# Variants of a minibinder against the copper chaperone PCu(A)C

The starting design was a 79-residue minibinder that rested two helices against the copper chaperone PCu(A)C from Thiobacillus.

Target sequence: MRVYVLPLLAVLMFAGPAQAADVRIENAWARPTVPGQRVAGAFMDITAERDLELVAGATPAAASVELHFMRMDGERMEMRELESIRLPRGKTVSLQPGGLHAMLIGLKAPLGGGDSVPMTLTVRDGAGKRSTIGITLTVPAPRD

Starting binder sequence: DPPVMSYRDVLYDILIMARLFQKYGVPDATAIAVVDRYLEAQFRYRDISAEERAELRAIFKRALKQPSGPKSAEFDPSQ

In silico complex, binder last:
């Protein structure tokens, strides 16, 4: 009968520097919705401290999030769904209706004034490494 | 501070909705009913007049009649 006692190798719990997204999100908000409205715009200002791409969004409040670019040519509107939005280092990129924007598609419930909507953004660096950023969209209350 | 929405912000919203309603096959009557409620609600979030609301409604109805372009889910990467 052979008995081996193997020493338990201590596993180092520290894996190296914590990974953090070098992205600041400001003025994050979503439009309130009306009865029958299953889509809502989501808007924000994004500043990355290095060259990144915004490649996806997700929220439990909707079936999906789409990234878009919109342009007007007279009264004709052109809109394209984008696979990504570039975030050049040090530049604030604004998501607004008249340009780059995000849309919540297939809302599970109406968005009312004063609601908070959690959202996760996925960014990718030049090496293809992905990171996620959690934000909260504020739904503005009616004026007055 | 909540964002201040202008007439142009509302205009862009309804045009975006027109394209999304077309992309997802929402019937025109349903799309118009939603936008009518949307425009009515805007007095509570920004200053647009009844005249501006009527103009925006007419613009939305015209946008629903514009061709949607190539099928939204199909994109030829060779082009």
């Amino acid at each position: 009968m052979r008995v081996y006692v193997l020493p338990l190798l201590a596993v180092l719990m520290f894996a190296g520097p914590a990974q953090a997204a070098d992205v600041r999100i400001e003025n994050a908000w979503a439009r309130p919705t009306v009865p029958g409205q299953r889509v809502a715009g989501a808007f924000m200002d994004i500043t990355a401290e290095r060259d990144l791409e915004l490649v996806a969004g997700a929220t439990p409040a909707a079936a999906s999030v789409e990234l878009h670019f919109m342009r007007m040519d007279g009264e004709r509107m052109e809109m394209r769904e984008l696979e990504s939005i570039r975030l050049p280092r040090g530049k604030t990129v604004s998501l607004q209706p008249g340009g780059l924007h995000a849309m919540l598609i297939g809302l599970k419930a109406p968005l009312g004034g004063g609601d908070s909507v959690p959202m996760t953004l996925t960014v990718r660096d030049g090496a293809g490494k992905r990171s996620t950023i959690g934000i909260t969209l504020t739904v503005p209350a009616p004026r007055d | 501070d909540p964002p201040v929405m202008s007439y142009r912000d509302v205009l862009y919203d309804i045009l975006i909705m027109a394209r999304l309603f077309q992309k997802y096959g929402v019937p025109d009557a349903t799309a118009i009913a939603v936008v009518d409620r949307y425009l009515e609600a805007q007095f509570r979030y920004r200053d647009i007049s009844a005249e501006e609301r009527a103009e925006l409604r007419a613009i939305f109805k015209r946008a629903l009649k514009q061709p949607s372009g190539p099928k939204s889910a199909e994109f030829d990467p060779s082009q």

Binder helix 1 lay across a methionine-rich sheet that included target Met70, Met77, Met79 and Met103, along with His68 and His101. Helix 2 met the target loops around Pro35 and Pro142. All structures and binding effects described here came from computation, not from experiment. Each variant was built on, and compared with, the baseline, meaning the best design up to that point.

## p.Leu20Phe and p.Arg37Lys

In helix 1, binder Leu20 sat against target Val39, His68, Met79, Met103 and Ile105. In helix 2, Arg37 touched target Val34 and Pro35 and hydrogen-bonded to the Pro35 backbone. The variant ranked far lower and was dropped. Phe20 kept the same neighbours, while Lys37 lost Pro35. Crowding by the larger ring or the missing hydrogen bond could have been responsible.

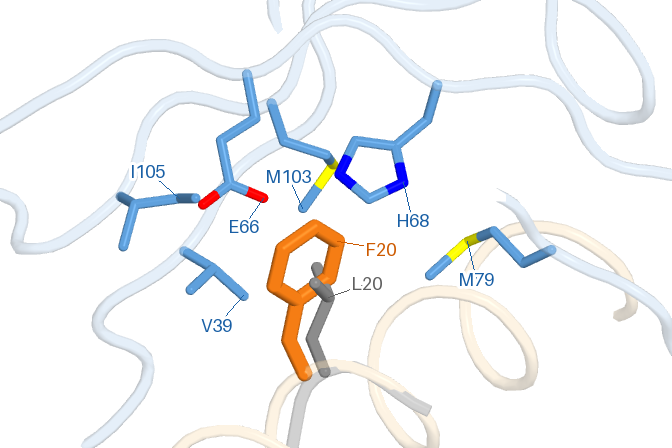
The p.Leu20Phe site near target Val39, Met103 and Ile105, with the old side chain in gray, the new one in orange and target residues in blue. Only one of the repeated predictions is pictured each time, with dashes for its possible hydrogen bonds; the discussion ignores those that don't recur across predictions.

## p.Lys23Phe and p.Tyr45His

Binder Lys23, in helix 1, formed salt bridges with target Glu66 and Glu81, and Tyr45, in helix 2, leaned on target Pro142. Together the mutations ranked far worse. The binder could not be placed reliably, so its new contacts were unknown. Removing a positive charge beside the glutamates was a plausible cause, though the histidine may also have contributed.

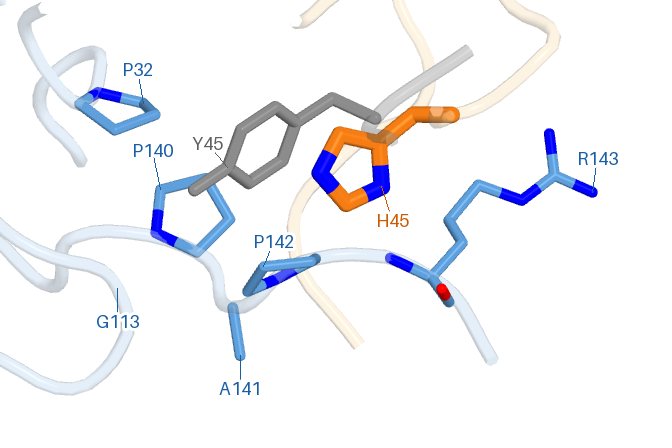
The p.Tyr45His site near target Pro142 and Arg143, with the variant laid onto the baseline pose.

## p.Asp13Glu and p.Asp47Glu

Asp13 in binder helix 1 made a salt bridge with target Arg31, while the binder's loop residue Asp47 only grazed target Arg143. Lengthening both acids was expected to hurt binding. Glu13 kept its bridge, Glu47 formed one with Arg143, and binder Pro2 reached target Pro140. These apparently favorable contacts did not explain the decline.

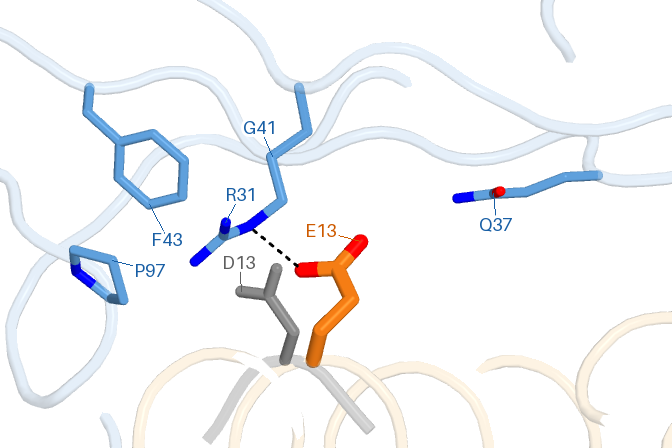
The p.Asp13Glu site with target Arg31, Gln37 and Phe43.

## p.Lys23His

This mutation replaced only the binder lysine that paired with target Glu66 and Glu81. It ranked far lower than the baseline. His23 made no lasting target contact, although binder Pro2 and Tyr45 picked up target Pro140. Histidine is shorter than lysine and mostly neutral, which suggested that this acidic patch called for reach and positive charge. The earlier phenylalanine result fitted that reading.

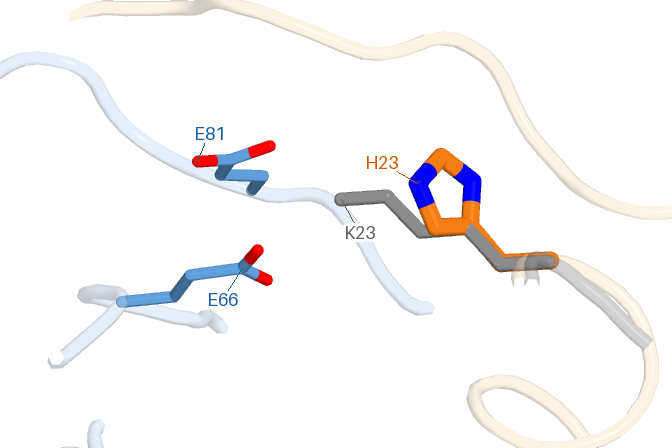
The p.Lys23His site facing target Glu66 and Glu81.

## p.Pro3Ala and p.Ile16Glu

Pro3, in the binder's N-terminal loop, had no regular partner. Ile16, in helix 1, nestled among target Met70, Met79, His101 and Met103. This variant ranked higher and became the baseline.

Glu16 retained those neighbours and added hydrogen bonds to target His68 and His101. Ala3 brushed target Pro140, binder Pro2 gained target Trp29, and binder Leu15 lost target Met72. Glutamate probably suited the site because its methylenes could lie against methionines while its carboxylate reached the histidines, but neither mutation was tested alone.

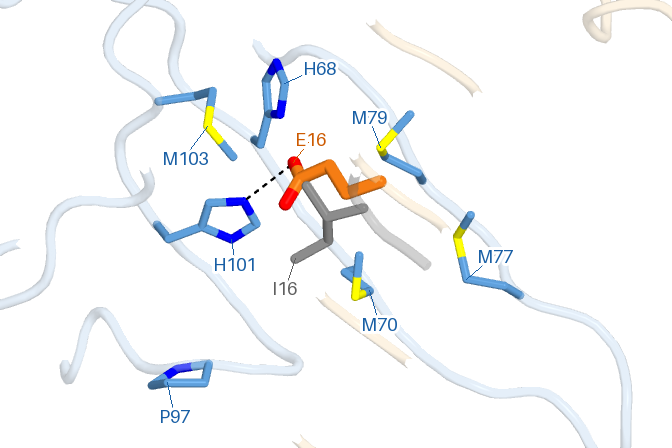
The p.Ile16Glu site among target His68, Met70, Met79, His101 and Met103.

## p.Glu16Asp and p.Asp47Lys

In the new baseline, binder Glu16 linked target His68 and His101, and binder Asp47 formed a salt bridge with target Arg143. Mutating both gave a far worse ranking. The binder shifted, and Asp16 lost target His68 and Met70. Lys47 bonded to the backbone of target Pro142 and Asp144 in place of the salt bridge. Aspartate may have been too short to span the histidines, although the charge reversal at position 47 clouded that interpretation.

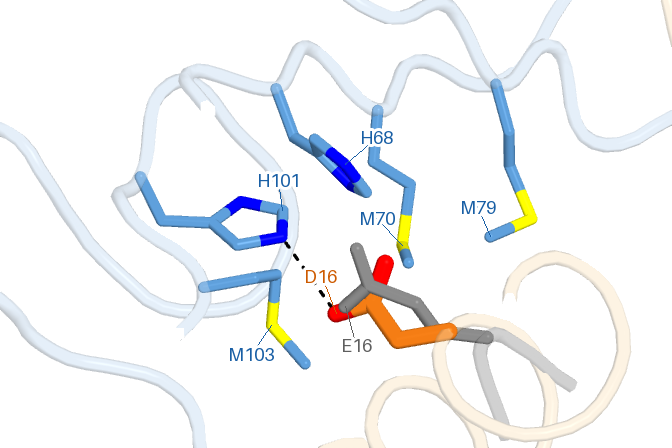
The p.Glu16Asp site with target His68, Met70 and His101.

## p.Leu15Lys

Leu15, in binder helix 1, rested on target Met77. A lysine there was expected to hurt binding greatly. Lys15 still touched Met77 and also reached target Met79, but found no acidic partner. The likely cost was drawing a charged group away from water and onto a nonpolar surface.

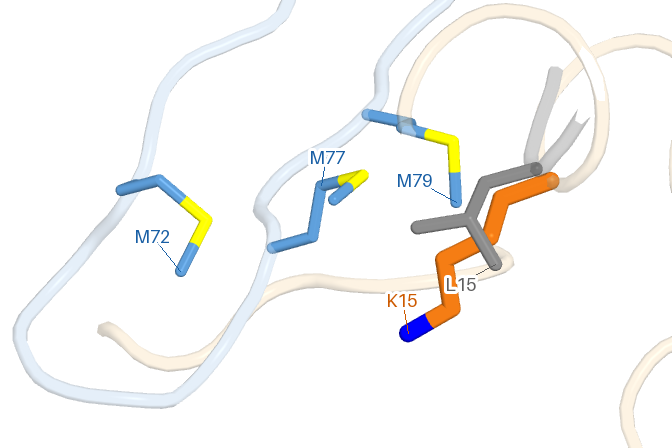
The p.Leu15Lys site beside target Met72, Met77 and Met79.

## p.Pro2Phe and p.Leu20Met

Near the binder's N-terminus, Pro2 lay against target Trp29, while binder Leu20 contacted target Val39, His68, Met103 and Ile105. The pair of mutations ranked far lower. Phe2 added target Pro140, but Met20 no longer met Val39 or Met103. Compact, branched leucine may have filled this hollow best, though each replacement for it came with a second mutation.

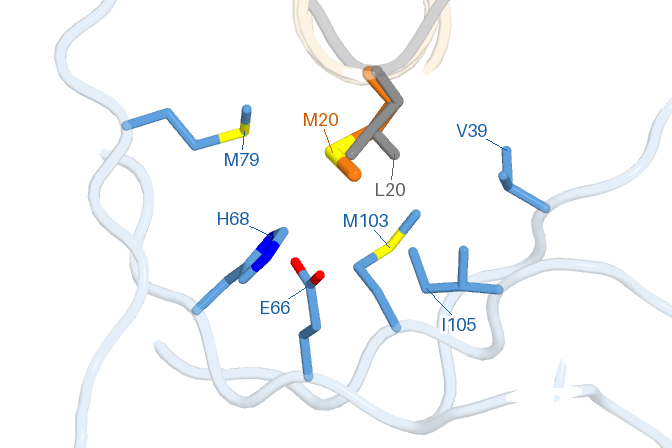
The p.Leu20Met site with target Val39, His68, Met103 and Ile105.

## p.Arg44Asp

Arg44, in binder helix 2, touched target Pro142 and used its backbone to hydrogen-bond with target Arg143. The variant ranked about the same and was not kept. Asp44 only skimmed those residues, so the arginine's contacts apparently contributed little.

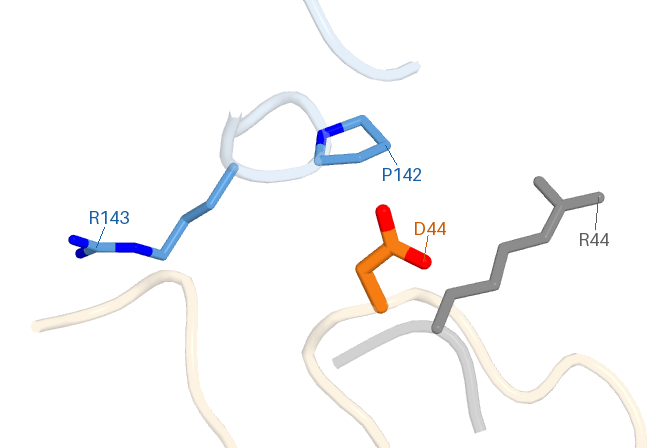
The p.Arg44Asp site next to target Pro142 and Arg143.

## p.Asp47His

Binder Asp47 reached from its loop to form a salt bridge with target Arg143. With histidine there, the design ranked better, and the mutation was carried forward. His47 hydrogen-bonded to the Arg143 backbone. The binder's N-terminus also engaged that arginine, Asp1 through a salt bridge and Ala3 through packing and a bond between backbones. Removing the acid may have freed Arg143 for this arrangement.

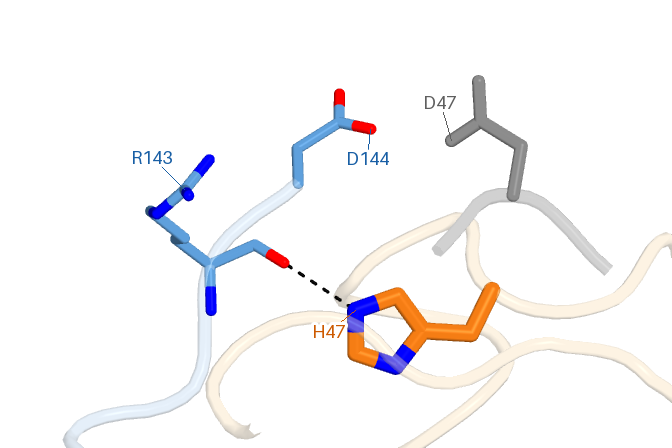
The p.Asp47His site beside target Arg143 and Asp144.

## p.Tyr12Trp and p.His47Lys

Tyr12, in binder helix 1, covered target Met70, Met72 and Gly98, and binder His47 held the backbone of target Arg143. This combination ranked lower. Trp12 added target Pro97 and Lys47 kept the backbone bond, but Arg143 lost its hydrogen bond with binder Ala3 and its contact with binder Val4. A positive charge near the arginine may have unsettled that region, or the larger ring may have fitted less well.

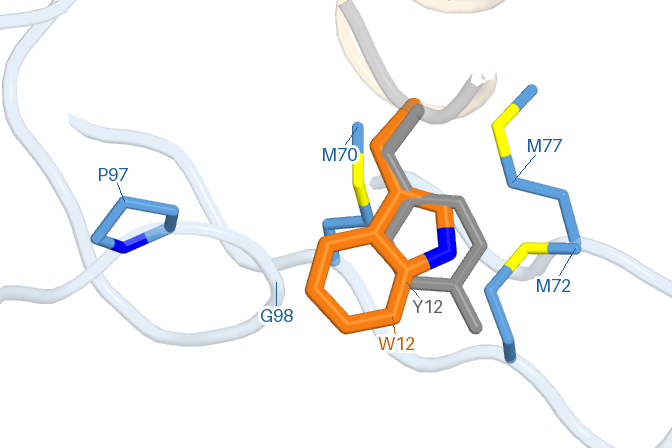
The p.Tyr12Trp site with target Met70, Met72, Pro97 and Gly98.

## p.Glu74Val

Glu74, in the binder's C-terminal strand, had no consistent contact with the target. Valine left the ranking essentially unchanged, so the baseline stood. Val74 touched target Arg76, and binder Lys71 and Ala73 paired their backbones with target Glu81 and Met79, respectively, while binder Glu16 lost Met79. Valine's preference for strands may have encouraged the pairing, but no net benefit followed.

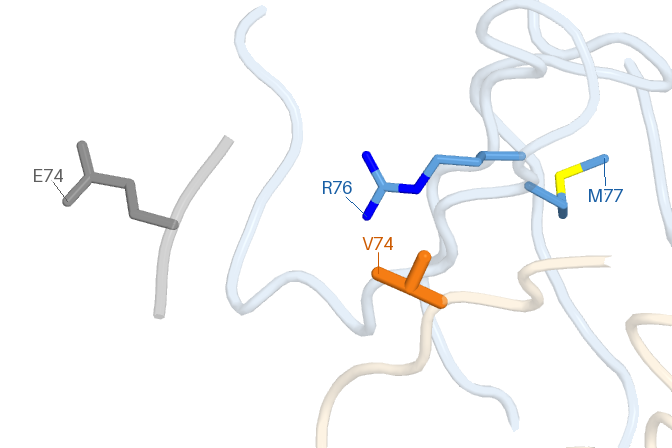
The p.Glu74Val site near target Arg76 and Met77, with the old binder laid onto the new pose.

## p.Pro67Arg and p.Ser72Tyr

Neither Pro67, in a binder loop, nor Ser72, in the binder strand, engaged the target steadily. The variant ranked roughly level with the baseline and was set aside. Arg67 stayed free, while Tyr72 lay across target Glu78 and Arg80. Among other changes, binder Arg19 bonded to target His68 and binder Glu16 again lost target Met79. The gains may have been minor or offset by that loss.

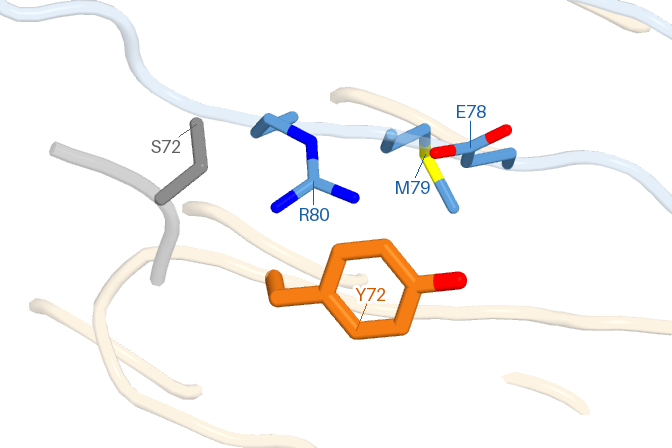
The p.Ser72Tyr site near target Glu78, Met79 and Arg80, with the old binder laid onto the new pose.

## p.Arg19Trp

Arg19, in binder helix 1, lay against target Met79. Tryptophan was expected neither to help nor to hurt appreciably, and the baseline was retained. Trp19 touched target His68 as well as Met79, and the binder moved on the target. The ring seemed to be accommodated without improving the overall fit.

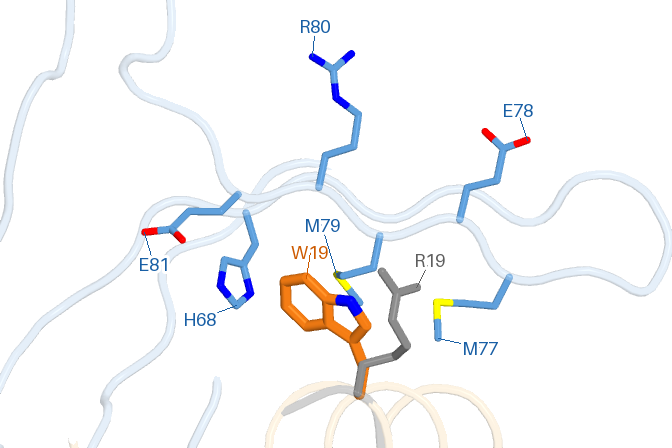
The p.Arg19Trp site with target His68 and Met79.

## p.Asp9Gly

Asp9, in binder helix 1, made only glancing contact with target Arg31. The glycine variant ranked worse. Gly9 was similarly peripheral, but binder Pro2 lost target Trp29 and Pro140, and binder Ala3 lost its backbone bond to target Arg143. Binder Glu74 also came near the like-charged target Glu53. Glycine tends to destabilize helices, so it may have loosened helix 1 and the preceding loop.

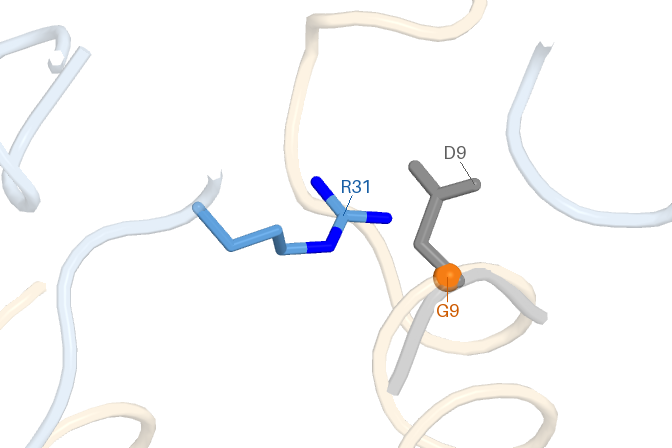
The p.Asp9Gly site beside target Arg31.

## p.Arg19Trp and p.Pro77Leu

Binder Arg19 touched target Met79, whereas Pro77, in the loop after the binder strand, had no stable partner. Changed together, they ranked higher, and both mutations entered the baseline.

Trp19 spread over target His68, Met79, Arg80 and Glu81. Leu77 settled against target Met72 and Glu75, pairing its backbone with the latter. Binder Lys71 gained a backbone bond and a salt bridge with target Glu81. Unlike proline, leucine has a backbone NH to donate, which may have helped extend strand pairing. Because tryptophan alone had made little difference, the gain appeared to need Leu77, either by itself or in cooperation with Trp19.

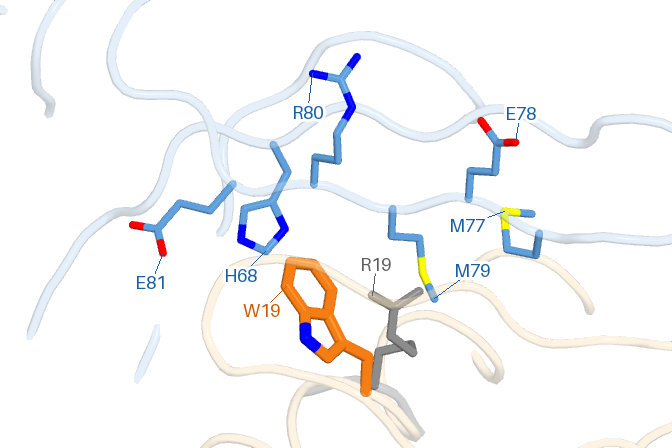
The p.Arg19Trp site with target His68, Met79, Arg80 and Glu81.

## p.Lys71Arg and p.Glu74Arg

Binder Lys71, just before the strand, paired with target Glu81. Binder Glu74 now touched target Arg76 and the like-charged Glu78. The double arginine variant ranked about the same and was not adopted. Arg71 kept its bonds to Glu81 and added a salt bridge to target Glu83. Arg74 bridged to Glu78 but sat close to Arg76, probably exchanging one repulsion for another.

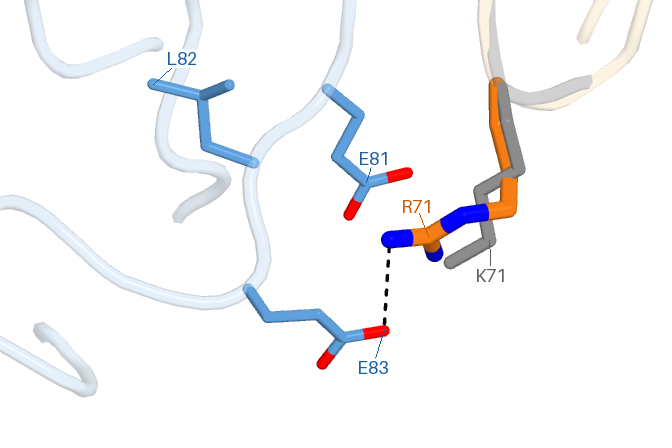
The p.Lys71Arg site near target Glu81, Leu82 and Glu83.

## The final design: p.Pro3Ala, p.Ile16Glu, p.Arg19Trp, p.Asp47His and p.Pro77Leu

The best design overall carried these five mutations. It ranked far higher than the starting design, and its interface was predicted with confidence.

Final binder sequence: DPAVMSYRDVLYDILEMAWLFQKYGVPDATAIAVVDRYLEAQFRYRHISAEERAELRAIFKRALKQPSGPKSAEFDLSQ

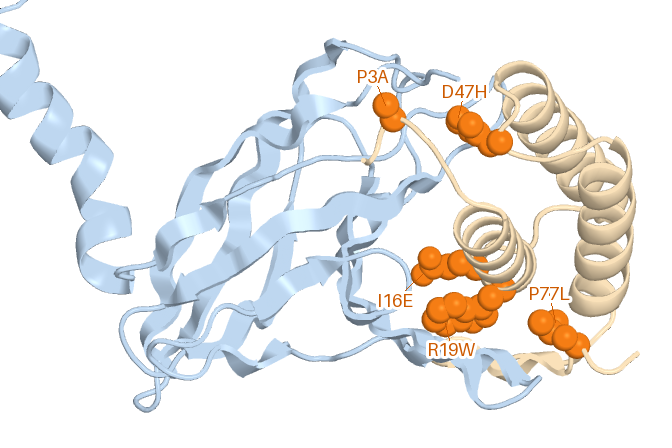
The whole final complex, with the target in pale blue, the binder in pale orange and side chains that differ from the start as orange spheres.

## What the predictions favored

Along binder helix 1, the predictions favored nonpolar packing combined with well-placed charges. Tyr12, Leu15, Trp19 and Leu20 covered the target's methionine-rich sheet, and Asp13 paired with target Arg31. Position 16 did best with a glutamate long enough to reach target His68 and His101, and position 23 with a lysine facing target Glu66 and Glu81. The preferences at binder positions 12, 13, 16 and 20 rested on paired mutations and were less certain.

At the edges, the predictions favored contact with the target's backbone. Binder His47 and the N-terminal loop gathered around target Arg143. Binder residues 71 to 77 paired with the target from Glu81 back to Glu75, ending in a nonpolar leucine. Binder positions 44, 67, 71, 72 and 74 tolerated the side chains tried.

The clearest things to avoid were losing the long, positive side chain at binder position 23, placing lysine against the methionines at position 15, and putting glycine into the helix at position 9. Extra contacts alone did not reliably improve predicted binding.